Q: The target is a DUF2218 domain-containing protein from Actinomycetes: MLQPMDGIMTSTAHVTSDRPMRYGKQLASHFSHKIEASWNKDSATGTAVFPIADTSDSVRCDMSADEGQLVLVLNGPAEHIGQFEEIVARHLLRFAKPGELEVTFVRDNGESSAFVYEEE

The starting binder is this nanobody, numbered sequentially along its chain: QVQLQESGGGLVQPGGSLRLSCAASGFTVSMSAISWVRQAPGEGREWVSFILQKSGDTLYADSVKGRFTIARDNVKNTLYLLMDSLKSDDTAVYYCAKFKGMAGYNDPGYWGQGTQVTVSS

Predicted complex (target, then binder):
């Protein structure tokens, strides 16, 4: 039987940017006001841990800045992964000008989601 | 004013092919994230494919991967959906959709009128 592990999903976005370190730090700093989140400038990595309301479960977002990209890896219950893909993507997009960033998440089951910020 | 007009639908046998077109005005297709969405009778809208503004990267729903290709013609300001290996499950009205503001793949803001695709033996 080829099934993912019991309801756990991993979803990854590779966000092209000329400022991945700045966006990663900004994203982690923004979330740290409400949840466990931090950024390590020496390793250019960060984390955010999103509690799931009315449960003991969470969705974890690992962030890393690399040459030319910010990598976002979400891991948590499959039924909630889409919610946090949207939360993370929309918060990141708000830091940028319209058209500057695109966020595409690809899940370990092959499904995709994409988020954009376009001028109206 | 954003306008989208789909065409190219029709009746086709299983295993057949079609090319859908979406003529766009009021914006530049090459500068926009734009998508195809479909709706079968009595069902909700199902995302099919999109092409991203900045990268030009394409994404597909699992149900159509390997069979459908999204493409754009910047000279004609037109989006295409090339459909191969069509199945009865592909029967639907197909819409061209443009994203508006800050939006996800399942929440575009502008829609065309749709074009009917019917796959039957």

A: The structures and binding effects here are a model's predictions, presumably reasonable guesses but not measurements.

Q: The first step is K100→R, in the binder's CDR3 loop. What does it do?

A: It ranks about level with the start. Lysine lies against the target's E120, and arginine does the same. Both are long and positively charged, so they seem interchangeable beside this acidic residue. The starting design remains the running best.

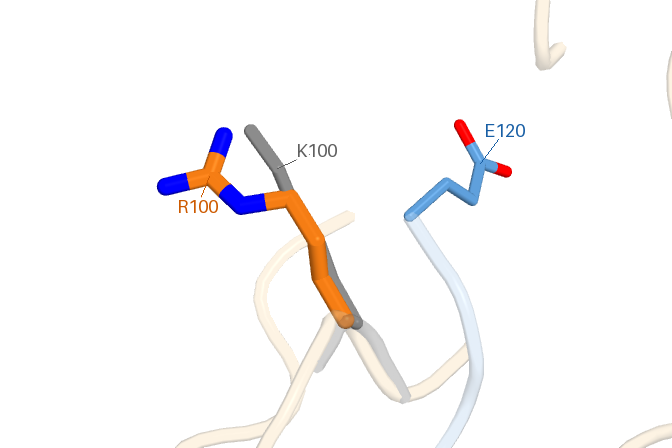
The binder's K100→R beside target E120, with the old side chain in gray, the new one in orange and the target in blue. In every panel, a dashed line is a polar contact in that particular model; a bond that most other predictions lack is treated as absent in the text.

Q: What about Y105→M, further along CDR3?

A: It comes out far ahead in the prediction and becomes the running best. Like tyrosine, methionine rests against S113 and A114 on a target strand and makes a backbone-to-backbone hydrogen bond with A114. Elsewhere, binder F50 gains contact with target V116, while binder Q53 loses its contacts with target E102 and E118, and binder K100 leaves target E120. These shifts don't explain so large a gain. A slim, flexible, nonpolar side chain may simply fit the strand better than a rigid ring.

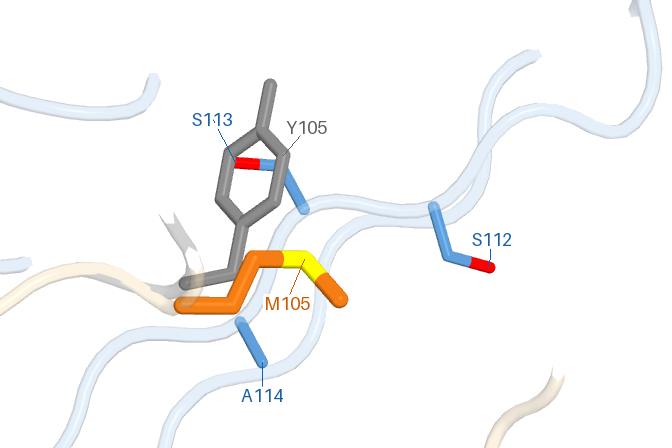
Y105→M with target residues S112, S113 and A114.

Q: With M105 carried forward, how does G101→N + G104→T in CDR3 fare?

A: The pair ranks far lower and is dropped. In the running best, binder G101 hydrogen-bonds backbone to backbone with target E118, and binder G104 grazes target R90, A114 and F115. The variant can't be placed reliably on the target, so its contacts are unknown. Glycine allows tight approaches and unusual backbone angles that this loop may need, but neither swap can be blamed alone.

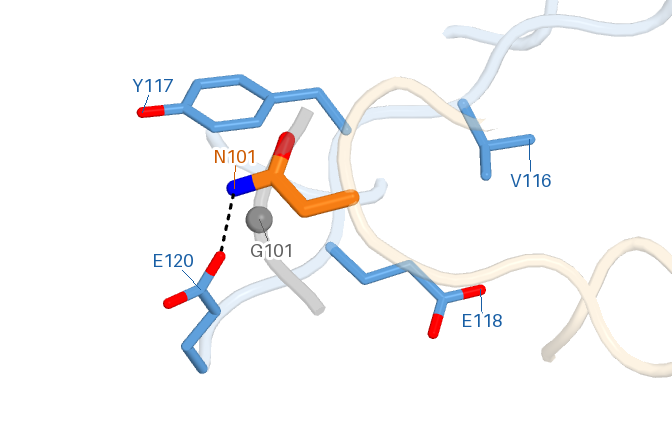
The G101→N swap with target V116, Y117, E118 and E120.

Q: And S32→Y, in CDR1?

A: That is predicted to diminish binding, so serine stays. Serine only brushes target E118, whereas tyrosine presses against it. Binder K98 loses its salt bridge to that same glutamate, although binder D107 gains one with target R90. The ring plausibly disturbs a charge pair that is worth more than the new contacts.

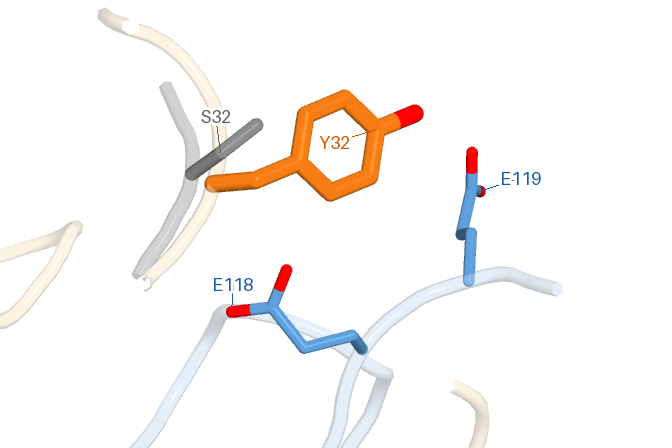
S32→Y near target E118 and E119.

Q: F50→Y adds just a hydroxyl to a CDR2 residue. Does it matter?

A: Yes, it comes out far behind in the prediction and isn't kept. Phenylalanine sits against target A114 and V116. Tyrosine keeps the A114 contact and hydrogen-bonds to that residue's backbone, but loses V116. Binder Q53 also regains its backbone hydrogen bond to target E102, and binder K54 settles against target E100. Extra contacts evidently needn't help: burying a hydroxyl on a nonpolar patch may cost more than its hydrogen bond returns.

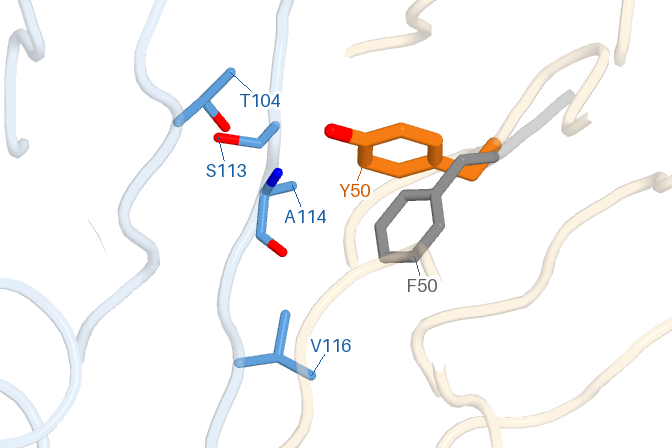
F50→Y with target T104, S113, A114 and V116.

Q: What happens with I34→M + F99→V, in CDR1 and CDR3?

A: This step ranks higher, and both swaps join the running best. Binder position 34 has no consistent contact with the target before or after. At binder position 99, phenylalanine lies against target V116, while valine touches both V116 and E118. Binder Q53 recovers its contacts with target E102 and E118, though binder F50 loses target V116 and binder K54 loses a hydrogen bond to the backbone of target T16. The smaller valine may let the loops sit more snugly, or methionine may adjust the nanobody's core; the two effects can't be separated.

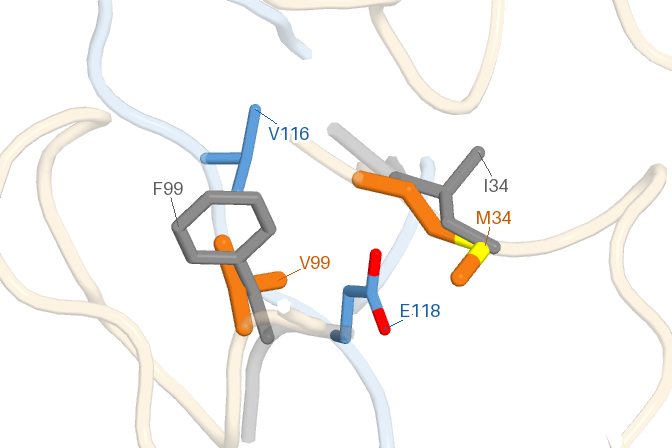
I34→M + F99→V with target V116 and E118.

Q: On that background, what does S32→N + F50→W do in CDR1 and CDR2?

A: It is predicted to diminish binding sharply, and neither swap is kept. Asparagine skims target E118 much as serine does, while tryptophan keeps only a faint touch on target A114, where phenylalanine sits firmly. The salt bridge from binder K98 to target E118 disappears, as does a contact between binder L59 and target S112. Tryptophan may be too bulky here, but either swap could contribute.

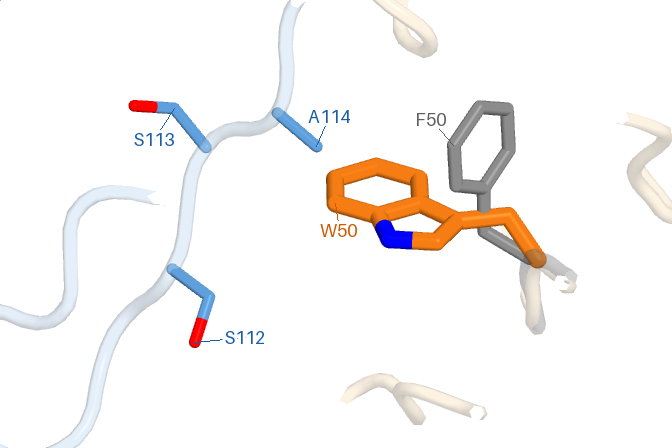
The F50→W swap with target S112, S113 and A114.

Q: How about A103→Y, in the middle of CDR3?

A: It ranks far below the running best. Alanine's backbone hydrogen-bonds to the backbone of target V116. Tyrosine preserves that bond and also leans on V116, while binder L59 loses target S112. The contacts hardly account for the size of the drop. Possibly a large ring is hard to accommodate where the two backbones run so close.

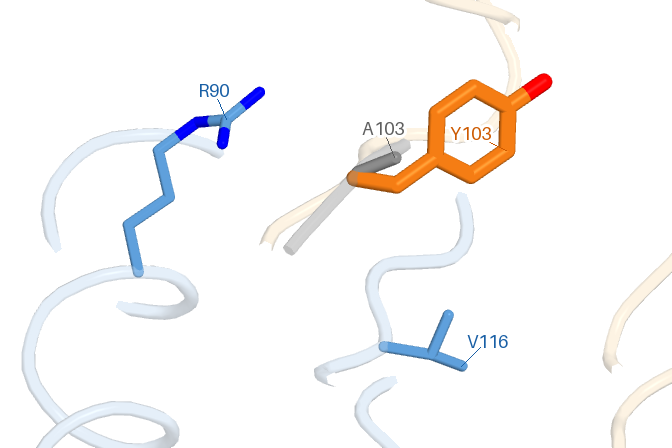
A103→Y with target R90 and V116.

Q: Back at binder position 105, what comes of M105→R?

A: Arginine falls far behind in the prediction, so methionine stays. The backbone bond with target A114 survives, and a hydrogen bond to the backbone of target S112 appears. However, methionine's close fit against target S113 and A114 is gone, and binder L59 again loses target S112. This suggests that the site rewards a snug, uncharged side chain more than an added polar bond.

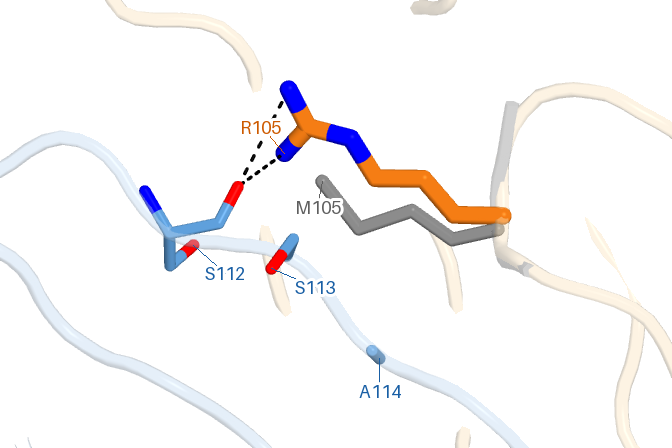
M105→R beside target S112, S113 and A114.

Q: And V99→H, also in CDR3?

A: It ranks lower, and valine is retained. Valine nestles against target V116 and E118, whereas histidine makes only glancing contact with either. A flat, polar ring probably fills this space less well than a compact, branched hydrocarbon.

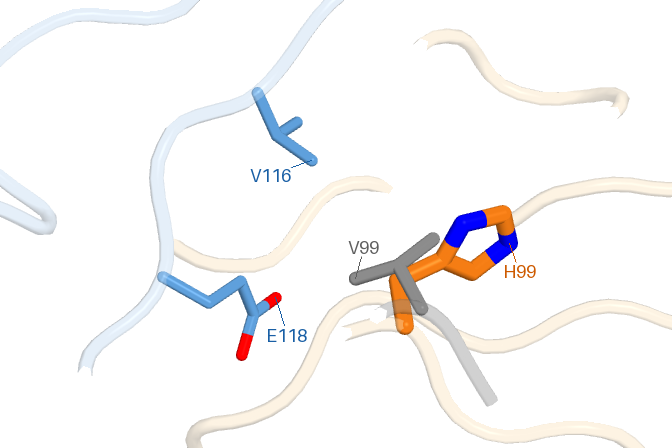
V99→H with target V116 and E118.

Q: What is the effect of Q53→D in CDR2?

A: The swap is predicted to diminish binding greatly and is set aside. Glutamine lies against target E118, and its backbone hydrogen-bonds to target E102. With aspartate, the prediction settles on no trustworthy arrangement of the complex. Repulsion is a likely cause, since the swap would put a negative charge near both glutamates.

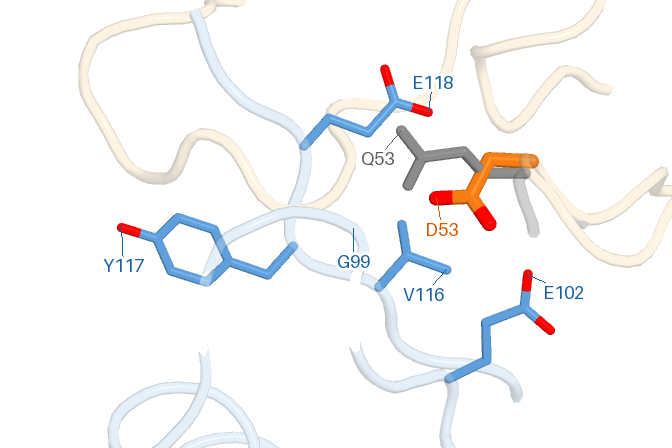
Q53→D, with the variant laid onto the earlier design's pose, among target residues including E102 and E118.

Q: Next door in the binder is K54→R. How does it compare?

A: It comes out roughly even, leaving the running best unchanged. Arginine reproduces what lysine does: it hydrogen-bonds to the backbone of target E100, rests against target E102 and bonds to E102 through its own backbone. Either positive side chain appears to suit this acidic loop.

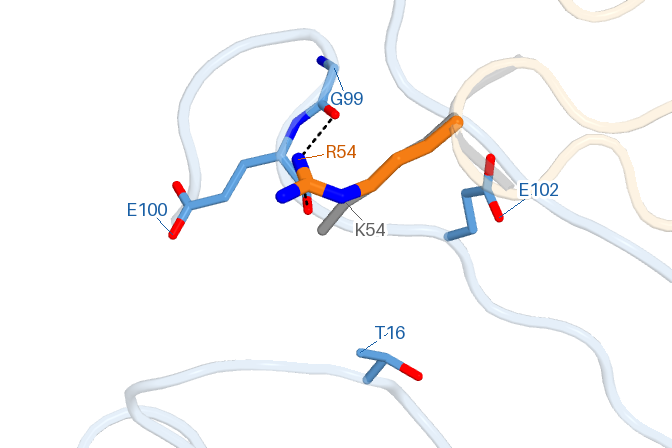
K54→R with target T16, G99, E100 and E102.

Q: What does M31→K do in CDR1?

A: Predicted binding is essentially unchanged, and the swap isn't carried forward. Methionine and lysine both have only marginal contact with target E118. The position is probably too peripheral for a positive charge to benefit from that glutamate.

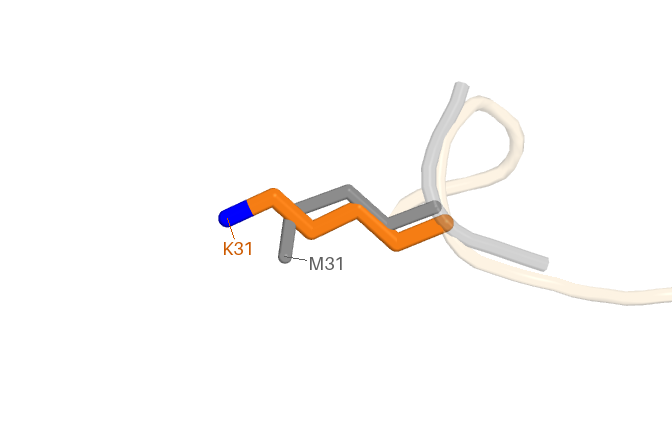
M31→K, with no target residue close enough to be drawn.

Q: How does S55→Y in CDR2 turn out?

A: It ranks far lower, so serine is kept. Serine hydrogen-bonds to target E102 through both its backbone and its side chain. Tyrosine gives up these bonds and lies against target T16 instead. Both residues carry a hydroxyl, but presumably only serine holds it near enough to the backbone for the two groups to grip the same carboxylate.

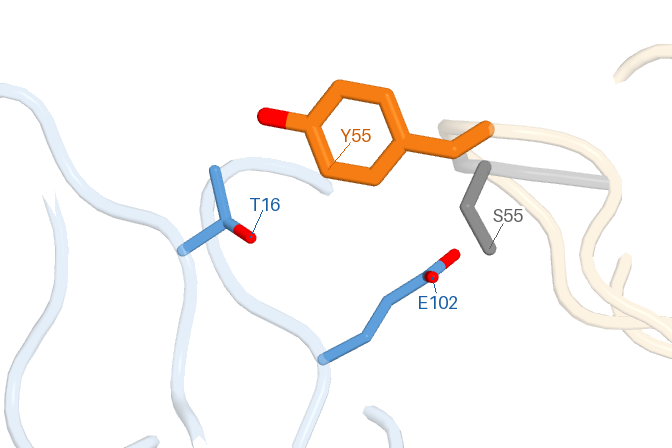
S55→Y with target T16 and E102.

Q: What about G101→K on its own, in CDR3?

A: That lands far behind in the prediction, and glycine stays. Lysine retains the backbone bond with target E118 and adds contact with target Y117, so the contacts don't explain the loss. The loop may depend on glycine's small size or backbone freedom here, which would also fit the earlier step containing G101→N.

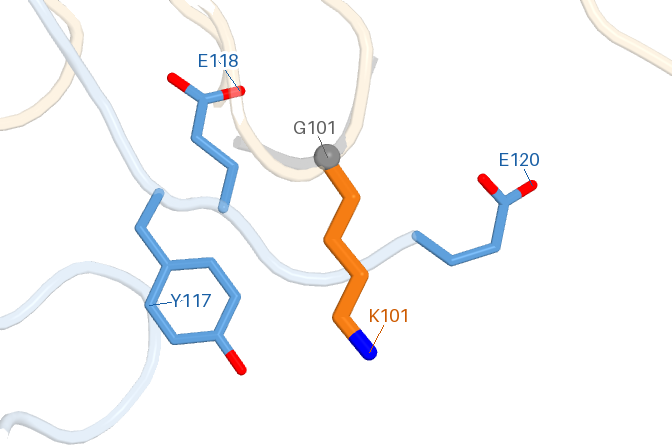
G101→K with target Y117, E118 and E120.

Q: And A33→N, in CDR1?

A: It is predicted to boost binding and enters the running best. Alanine touches target V116 and makes a backbone hydrogen bond to target E118. Asparagine keeps both, and now also lies against E118 and hydrogen-bonds to it through its side chain. Binder Q53 loses its contact with that glutamate. An amide is a good donor to a carboxylate, and the new bond probably outweighs that loss.

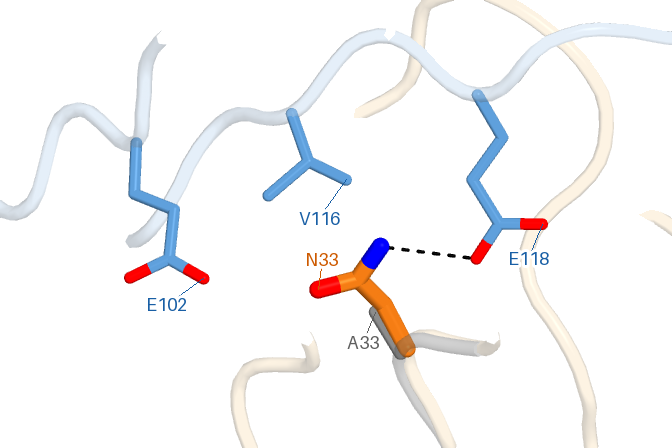
A33→N with target E102, V116 and E118.

Q: With N33 in place, what does S32→Y + A103→M do in CDR1 and CDR3?

A: The combination ranks far lower and is discarded. Tyrosine, like serine, only grazes target E118 this time. Methionine loses alanine's backbone bond with target V116 and just brushes target A114 and F115. Target E118 loses both its salt bridge with binder K98 and its close fit against binder N33, and binder D62 comes near target E111, a like charge. Both positions fare poorly in earlier single swaps, so each may contribute.

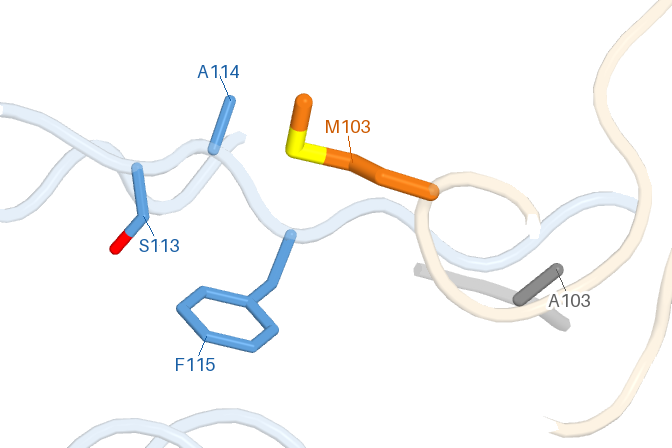
The A103→M swap, with the old binder laid onto the new pose, beside target S113, A114 and F115.

Q: Which design ranks highest overall?

A: The one carrying A33→N + I34→M + F99→V + Y105→M. It comes out far ahead of the start, with a confidently predicted interface. Its sequence is: QVQLQESGGGLVQPGGSLRLSCAASGFTVSMSNMSWVRQAPGEGREWVSFILQKSGDTLYADSVKGRFTIARDNVKNTLYLLMDSLKSDDTAVYYCAKVKGMAGMNDPGYWGQGTQVTVSS

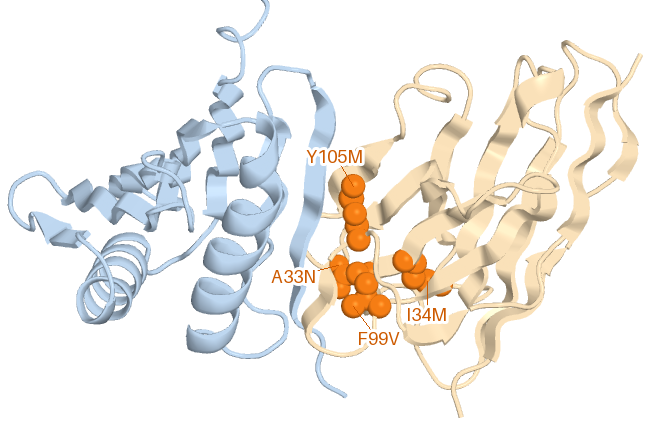
The whole final complex, with the target in pale blue, the binder in pale orange and the side chains that differ from the start as orange spheres.

Q: So what does this target want from a binder?

A: The predictions favor a CDR3 that pairs with the target's strand, backbone to backbone: binder G101, A103 and M105 bond to target E118, V116 and A114, respectively. In the binder, they prefer glycine at 101, a small residue at 103, flexible, nonpolar methionine at 105, valine over histidine at 99, and phenylalanine at 50. Binder M102 lies against the target's helix at R90, L93 and R94, though no swap tests it.

They also favor hydrogen-bond donors and positive charge around the target's glutamates. Binder N33 and K98 hold target E118, while the binder's backbone at 53 to 55 and its short S55 side chain hold target E102. Lysine and arginine serve about equally at binder positions 54 and 100.

The binder changes they disfavor are bulk at 32, 55, 101 or 103, a hydroxyl on the ring at 50, negative charge at 53 and arginine at 105. Several of those add a contact and still rank lower, so a new contact looks most promising when, as with N33, it leaves that residue's existing ones intact.